Nanobody design against a winged helix-turn-helix DNA-binding domain

The target was a winged helix-turn-helix DNA-binding domain, possibly one part of a larger protein.

Target sequence: MNRSLIKKLWKLGDKQFIDYALSCARLTLRERETVQYLLFDGLTQEQAAEKMDISTRGLQGLWSCSVEKILLVPGTIPYINSL

Starting nanobody (VHH) sequence: QVQLVESGGSLVQPGGSLRLSCAASGRTSDLSSMGWFRQAPGKEREFVAAIFLQADFTNYADSAKGRFTLSRDNTKNTVYLQMNSLKPDDTAVYYCAAGKSPRGMSRIERYDYWGQGTQVTVSS

A model of the two together, with the target as the first chain:
């Protein structure tokens, strides 16, 4: 559910809104790296984990937390549902 | 089904300020965005600012950033454009617009409803 919502935001959302949501999400540095690799750079989870020198399971945890933080930004879920 | 009424357009000196209002009435529950466009004589209508009605997200044209502030009254379906440091280049008819989708808020074709416009003239 959360991952399908973030995919919709990425595919259909305006860059300006995506930047707004990221700026509000209060991501840690590692969470921001995870978002950069998976969402912007298009790496696989295995590739991102390798670049960050962590396990794939560790990366999946960072990704899950990142998605939750982004979706909790006020207005984000209504924005996605409007797309 | 949605009516938009602008007000507040006036003649002002360079450096002056104006506040434009746009009140929406009718079936406003379908709206996702409201904003402002402007059209100077001999030019195409251009984006100024718009707000996604369900969030604190506002999108501004480069020419408006730092000088104009878009806000809203949650209880009245009304948006306001506070325009400061006005320049002769800001002279235009300002149109309120409203749309059912927040996607592409700066794109004129995404807006479903339009007001009649209010004239802003910046001149010494």
């Amino acid at each position: 559910m959360n991952r399908s919502l973030i995919k919709k935001l990425w595919k259909l959302g305006d860059k300006q809104f995506i930047d707004y949501a990221l700026s509000c999400a209060r991501l840690t540095l590692r969470e921001r790296e995870t978002v950069q690799y998976l969402l912007f750079d298009g790496l696989t989870q295995e590739q991102a984990a390798e670049k960050m020198d962590i396990s794939t399971r560790g990366l999946q945890g960072l990704w899950s937390c990142s998605v939750e933080k982004i979706l909790l930004v006020p207005g984000t879920i209504p924005y996605i549902n409007s797309l | 089904q949605v009516q938009l009424v602008e007000s507040g357009g006036s003649l002002v000196q360079p450096g002056g300020s104006l506040r434009l209002s746009c009140a929406a009435s009718g079936r406003t529950s379908d709206l996702s965005s409201m904003g402002w466009f402007r059209q100077a004589p001999g030019k195409e209508r251009e984006f100024v600012a718009a707000i996604f009605l369900q969030a604190d997200f506002t999108n501004y044209a480069d020419s408006a950033k730092g000088r104009f502030t878009l806000s809203r009254d949650n209880t009245k379906n009304t948006v306001y454009l506070q325009m400061n440091s006005l320049k002769p280049d800001d002279t235009a008819v300002y149109y309120c617009a409203a749309g059912k989708s927040p996607r592409g808020m700066s794109r004129i074709e995404r807006y479903d409803y339009w007001g009649q416009g209010t004239q802003v003239t910046v001149s010494s």

The site on the target combined the helical residues Leu12, Gln16, Phe17, Tyr20, Pro78, Tyr79 and Ser82 with loop residues including Asp14, Gly75 and Leu83. It offered aromatic and aliphatic surface mixed with polar groups, and the nanobody met it mainly through its CDR2 and CDR3 loops. Numbering runs sequentially along each chain and does not follow an antibody scheme.

All structures and binding outcomes described here were computed, not measured. Each design was made from the best one so far, called the working design, and compared with it.

The CDR2 mutation Q54S ranked lower than the starting nanobody and was dropped. Gln54 had rested against the target's Pro78, and with serine the complex could not be modelled reliably. A shorter side chain may have left the proline ring uncovered.

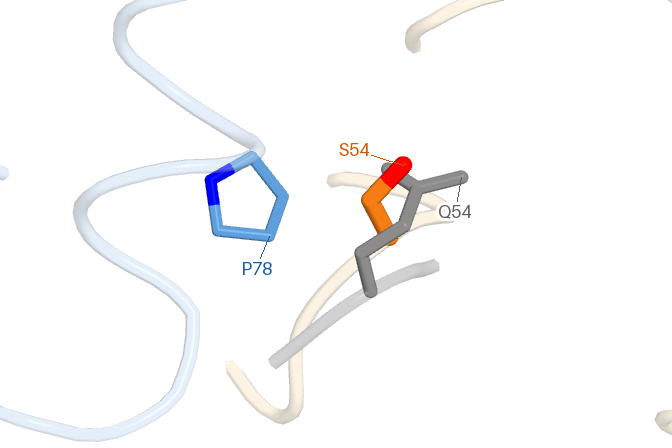
Q54S beside target Pro78, with the old side chain in gray, the new one in orange and the target in blue. The close-ups each come from a single predicted structure, whose polar contacts are dashed; the text follows the consensus of the predictions, so the two can differ.

Together, S32K in CDR1 and D56P in CDR2 came out ahead in the prediction, and both entered the working design. Lys32 only grazed the target's Ser82, as serine had. Pro56 kept the aspartate's marginal contact with target Tyr20 and added a light touch on Pro74. Proline removes a charge beside these rings and restricts the loop backbone, either of which could have helped, but neither mutation was tested alone.

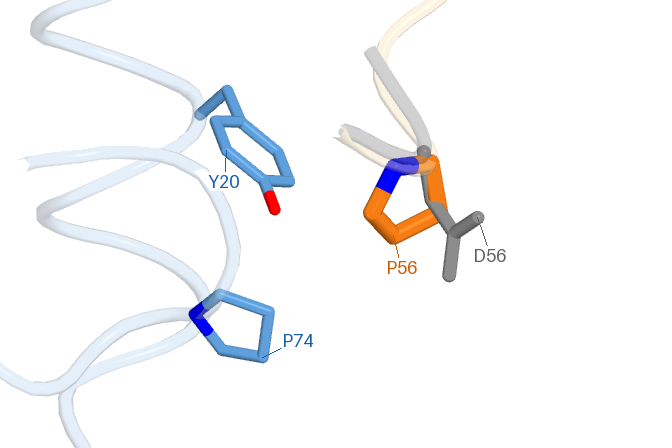
D56P with target Tyr20 and Pro74.

Combining F57L in CDR2 with G104S in CDR3 was predicted to be very harmful, and neither was kept. Phe57 had lain against the target's Gln16, Phe17 and Tyr20, while the backbone of Gly104 had hydrogen-bonded to target Asp14. No dependable binding arrangement emerged for the variant. Leucine lacks a broad aromatic face and serine allows fewer backbone shapes than glycine, so either could have been responsible.

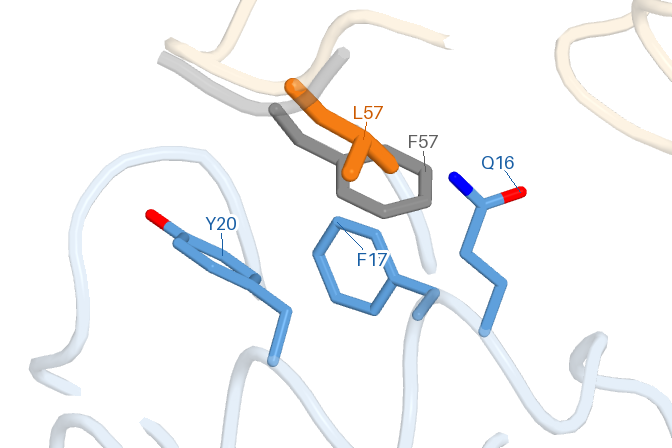
F57L with target Gln16, Phe17 and Tyr20.

Q54G came out behind in the prediction, so glutamine stayed. Glycine gave up the packing against target Pro78 and only brushed Gly75. The binder's Lys32 settled onto target Ser82, but this apparently did not make up for the missing side chain.

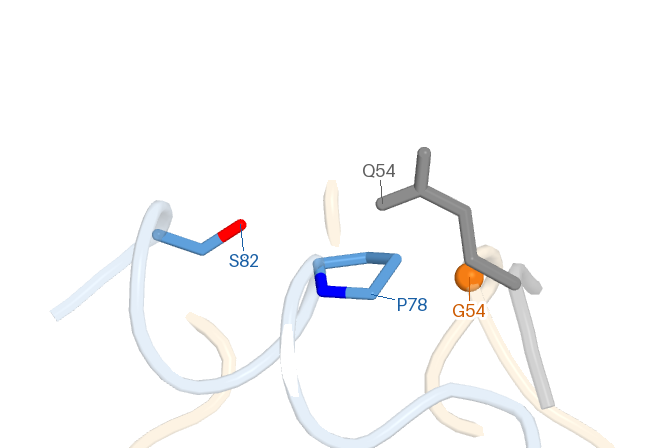
Q54G with target Pro78 and Ser82.

In CDR3, P102L was expected to reduce affinity sharply and was set aside. Pro102 had sat against the target's Tyr79 and Ser82, whereas the leucine design could not be placed with confidence. A proline ring fits compactly against a tyrosine and also fixes the backbone, and the longer, more flexible leucine probably could not do the same.

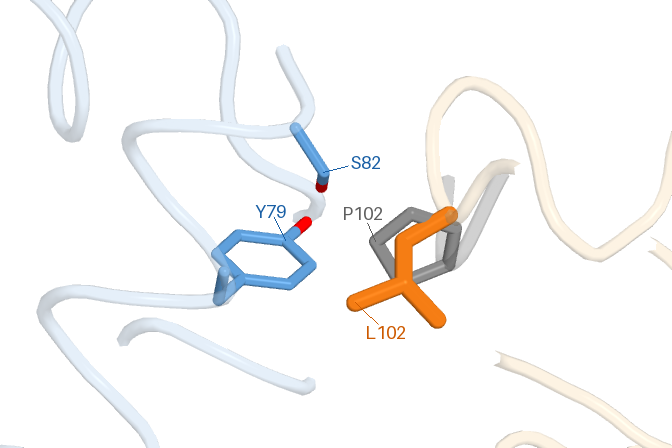
P102L with target Tyr79 and Ser82.

A55G, in CDR2, was predicted to be helpful and was carried forward. Ala55 had pressed against the target's Gly75, which the new glycine only skimmed. Elsewhere, however, the binder's Lys32 now packed against target Ser82, and its Gln54 formed a hydrogen bond to the same serine. Removing the methyl group may have let the loop settle in a way that served these other residues.

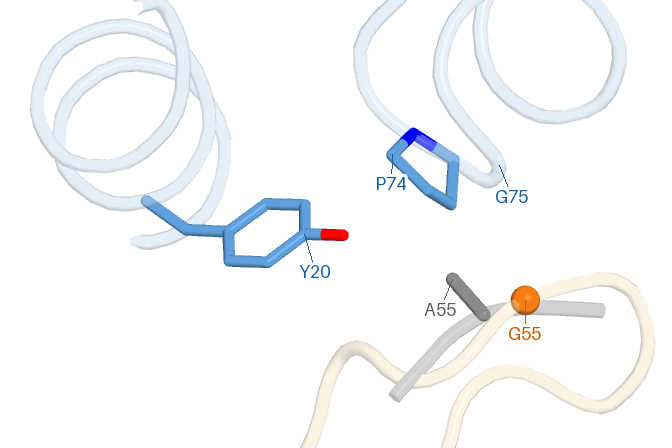
A55G with target Tyr20, Pro74 and Gly75.

With Gly55 in place, Q54G was tried again and ranked about level with the working design, which stayed unchanged. Gln54 had both covered target Pro78 and hydrogen-bonded to Ser82, while glycine made only faint contact with Gly75 and Pro78. The contacts do not explain why this loss was tolerated, though the value of glutamine seemed to depend on the neighbouring residue.

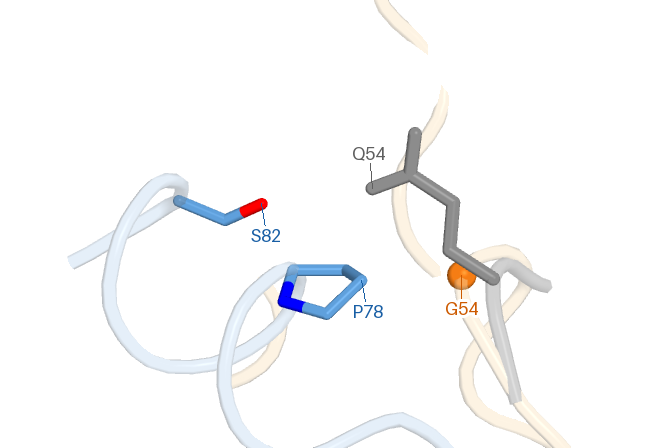
Q54G shown beside target Pro78 and Ser82.

The CDR3 mutation R103M ranked far lower and was discarded. Arg103 had hydrogen-bonded to the backbone of target Leu12 and leaned on Leu83, and the methionine design gave no trustworthy model of the complex. Methionine retains a long nonpolar chain but has no charge or side-chain hydrogen-bond donor. This suggests that the arginine's polar tip mattered, perhaps also because the target's acidic Asp14 lay nearby.

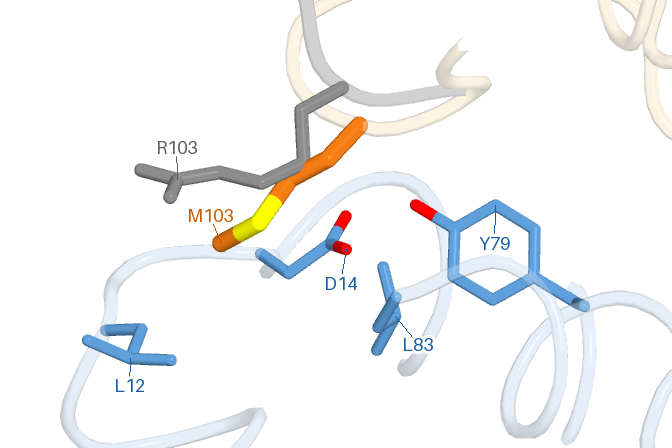
R103M with target Leu12, Asp14, Tyr79 and Leu83.

A design carrying F52S and F57N, both in CDR2, came out far behind in the prediction and went no further. Phe52 had covered the target's Gly75, Pro78 and Tyr79, and Phe57 its Gln16, Phe17 and Tyr20. With small polar residues at both positions, the nanobody's placement became uncertain. The pair probably removed much of the interface's nonpolar core, although this design could not show how much each mutation cost.

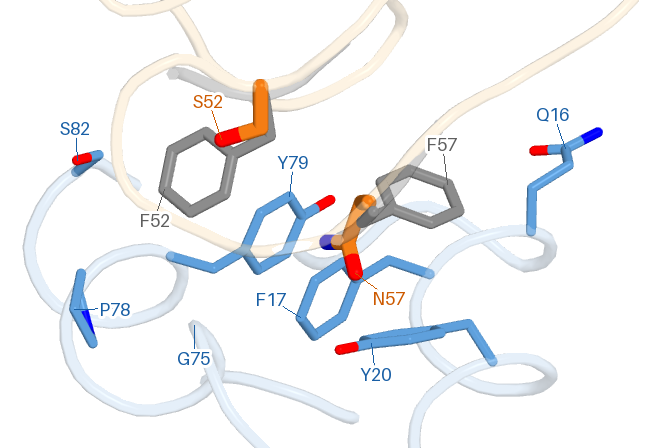
F52S and F57N laid onto the earlier design's pose, with target Gln16, Phe17, Tyr20, Gly75, Pro78, Tyr79 and Ser82.

N59I in CDR2 was expected to enhance affinity and joined the working design. Asn59 had scarcely reached the target's Gln16, whereas isoleucine packed against it. Although glutamine ends in a polar amide, its methylene groups offer a surface for a nonpolar partner, and isoleucine may have extended the patch formed by the binder's Phe57.

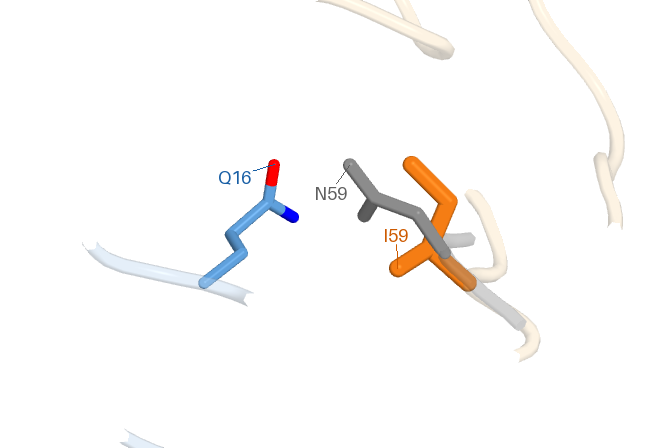
N59I with target Gln16.

The reversion I59N, paired with G99A in CDR3, was predicted to be harmless but no improvement, so Ile59 and Gly99 remained. This time asparagine did pack against target Gln16, and position 99 had no consistent target contact as either residue. The binder's Arg103 gained packing against target Leu12, and the backbone of its Met105 gained a hydrogen bond to target Asp14. These CDR3 gains may have offset the loss of isoleucine, but G99A was never tested alone.

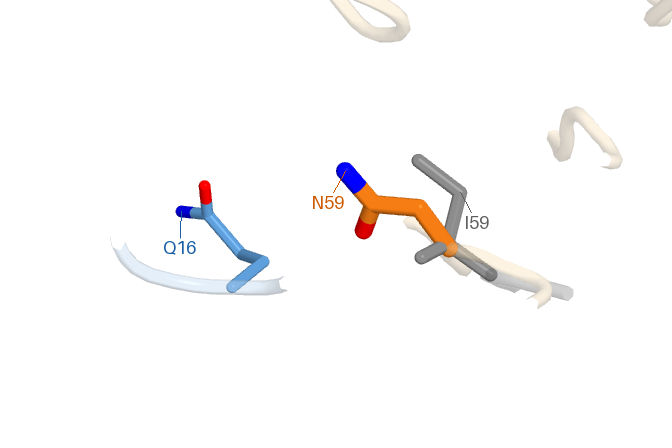
I59N with target Gln16.

Q54G, now on the design containing Ile59, made little difference to the prediction and was not adopted. The packing on target Pro78 and the hydrogen bond to Ser82 again gave way to glancing contacts with Gly75 and Pro78, while the binder's Arg103 gained contact with target Asp14. The glutamine side chain thus appeared dispensable in both backgrounds that had Gly55.

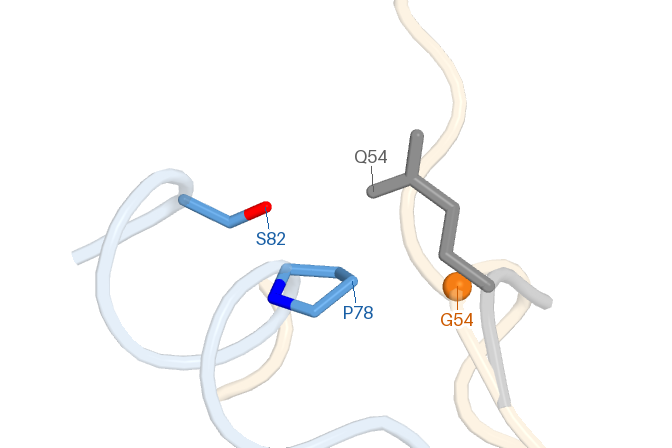
Q54G in close-up with target Pro78 and Ser82.

On its own, F57L ranked far lower, and phenylalanine was retained. Leucine still met the target's Phe17 and Tyr20 but no longer packed against Gln16. The binder's Gln54 also lost its packing on target Pro78, and Arg103 lost both its hydrogen bond to target Leu12 and its contact with Leu83. The ring therefore seemed to help seat both loops, and its replacement was enough to account for the earlier result with G104S, whose own effect remained unknown.

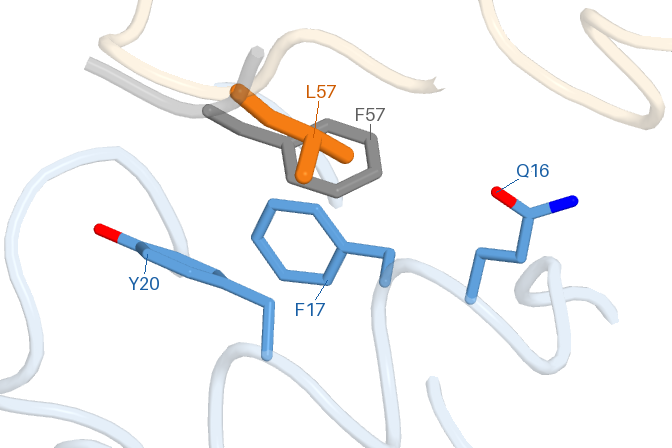
F57L shown beside target Gln16, Phe17 and Tyr20.

F57N alone was expected to reduce affinity greatly and was rejected. Asparagine kept contact with target Phe17 and Tyr20, lost Gln16, and hydrogen-bonded to the backbone of Pro74. The binder's Phe52 gained packing on target Phe17, and its Met105 backbone bonded to target Asp14. Against this, Lys32 and Gln54 lost their packing on target Ser82 and Pro78 respectively, and Arg103 lost its bond to target Leu12. As with leucine, removing the ring appeared to disturb the wider interface, and new hydrogen bonds did not compensate.

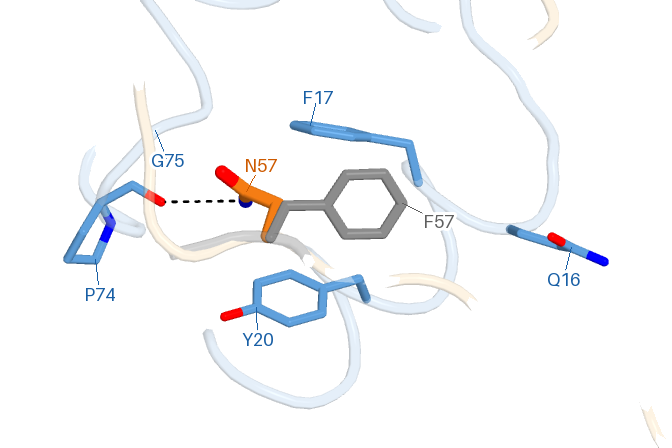
F57N with target Gln16, Phe17, Tyr20, Pro74 and Gly75.

The CDR1 mutation D30I was predicted to be harmless, but it brought no gain and was left out. Neither aspartate nor isoleucine made lasting contact with the target, which probably explains why so large a change in chemistry mattered so little.

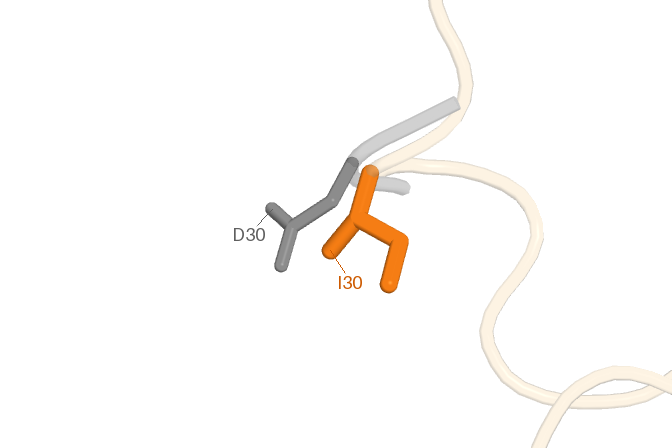
D30I, with no target residue close enough to be drawn.

R107L in CDR3 came out far behind in the prediction, so arginine was kept. Neither side chain consistently touched the target, and the only contact lost was between the binder's Gln54 and target Pro78. That does not explain so large a drop. Arg107 may have supported the shape of CDR3 or contributed a useful charge.

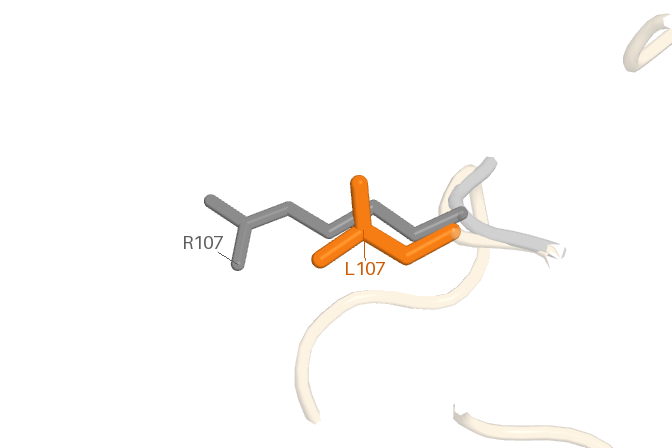
R107L, with no target residue near enough to show.

F52E was predicted to be strongly harmful and was not taken forward. Phe52 had lain across the target's Gly75, Pro78 and Tyr79, and the glutamate design yielded no convincing complex. The likely cause was the exchange of a flat nonpolar ring for a charge, on a patch with no positive partner to offset the cost of burying it.

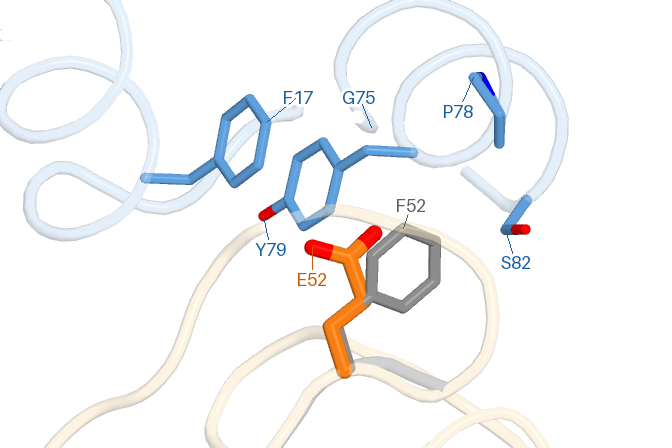
F52E laid onto the earlier design's pose, with target Phe17, Gly75, Pro78, Tyr79 and Ser82.

With I59R, the design ranked far lower, and isoleucine stayed. Ile59 had rested on target Gln16, but the arginine variant could not be positioned reliably. Since the smaller, polar asparagine had been accommodated here, arginine's length or charge was a more likely problem than polarity alone.

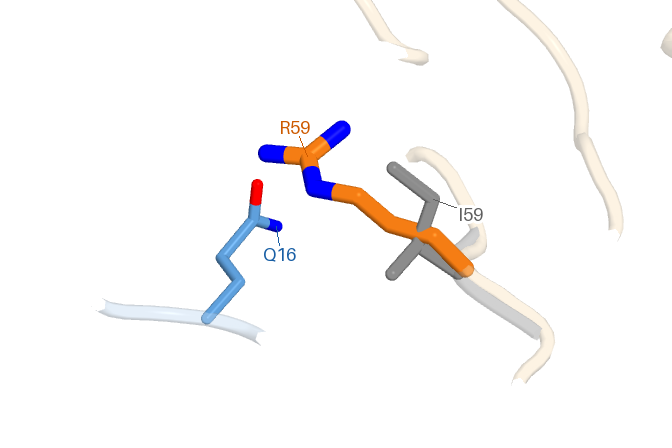
I59R laid onto the earlier design's pose, with target Gln16.

The best design overall carried S32K, A55G, D56P and N59I. It ranked far higher than the starting nanobody, and its interface was predicted with moderate confidence.

Final sequence: QVQLVESGGSLVQPGGSLRLSCAASGRTSDLKSMGWFRQAPGKEREFVAAIFLQGPFTIYADSAKGRFTLSRDNTKNTVYLQMNSLKPDDTAVYYCAAGKSPRGMSRIERYDYWGQGTQVTVSS

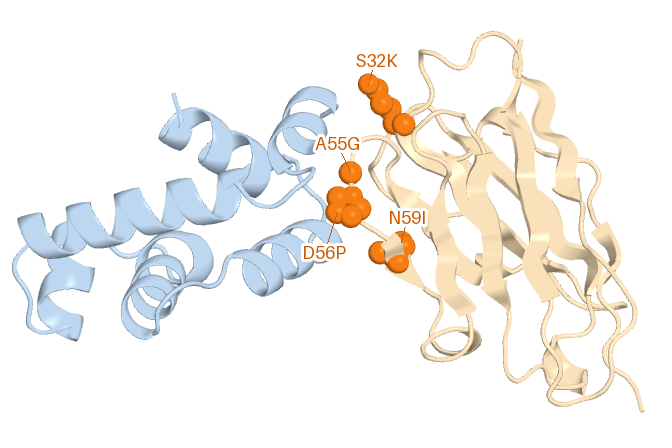
The whole final complex, with the target in pale blue, the binder in pale orange and the side chains that differ from the start as orange spheres.

For this target, the predictions favored a binder built around aromatic rings in CDR2, with Phe52 over the target's Gly75, Pro78 and Tyr79, and Phe57 over its Gln16, Phe17 and Tyr20. In CDR3 they favored the compact Pro102 against target Tyr79 and Ser82, and Arg103 donating a hydrogen bond to the target's Leu12 backbone while resting on Leu83. The binder's Gly104 supplied a backbone hydrogen bond to target Asp14, though the need for glycine there was not tested separately.

Around this core, the predictions preferred glycine at binder position 55 and a medium-sized nonpolar side chain, isoleucine, at 59. Lys32 and Pro56 were favored as a pair and ended up against target Ser82 and Pro74 respectively. Binder position 30 accepted isoleucine, and position 54 accepted glycine once Gly55 was present. The changes predicted to be most worth avoiding were leucine or asparagine in place of Phe57, a charged residue such as glutamate at 52 or arginine at 59, leucine in place of Pro102, and nonpolar replacements for Arg103 or Arg107, even though the latter made no regular contact with the target.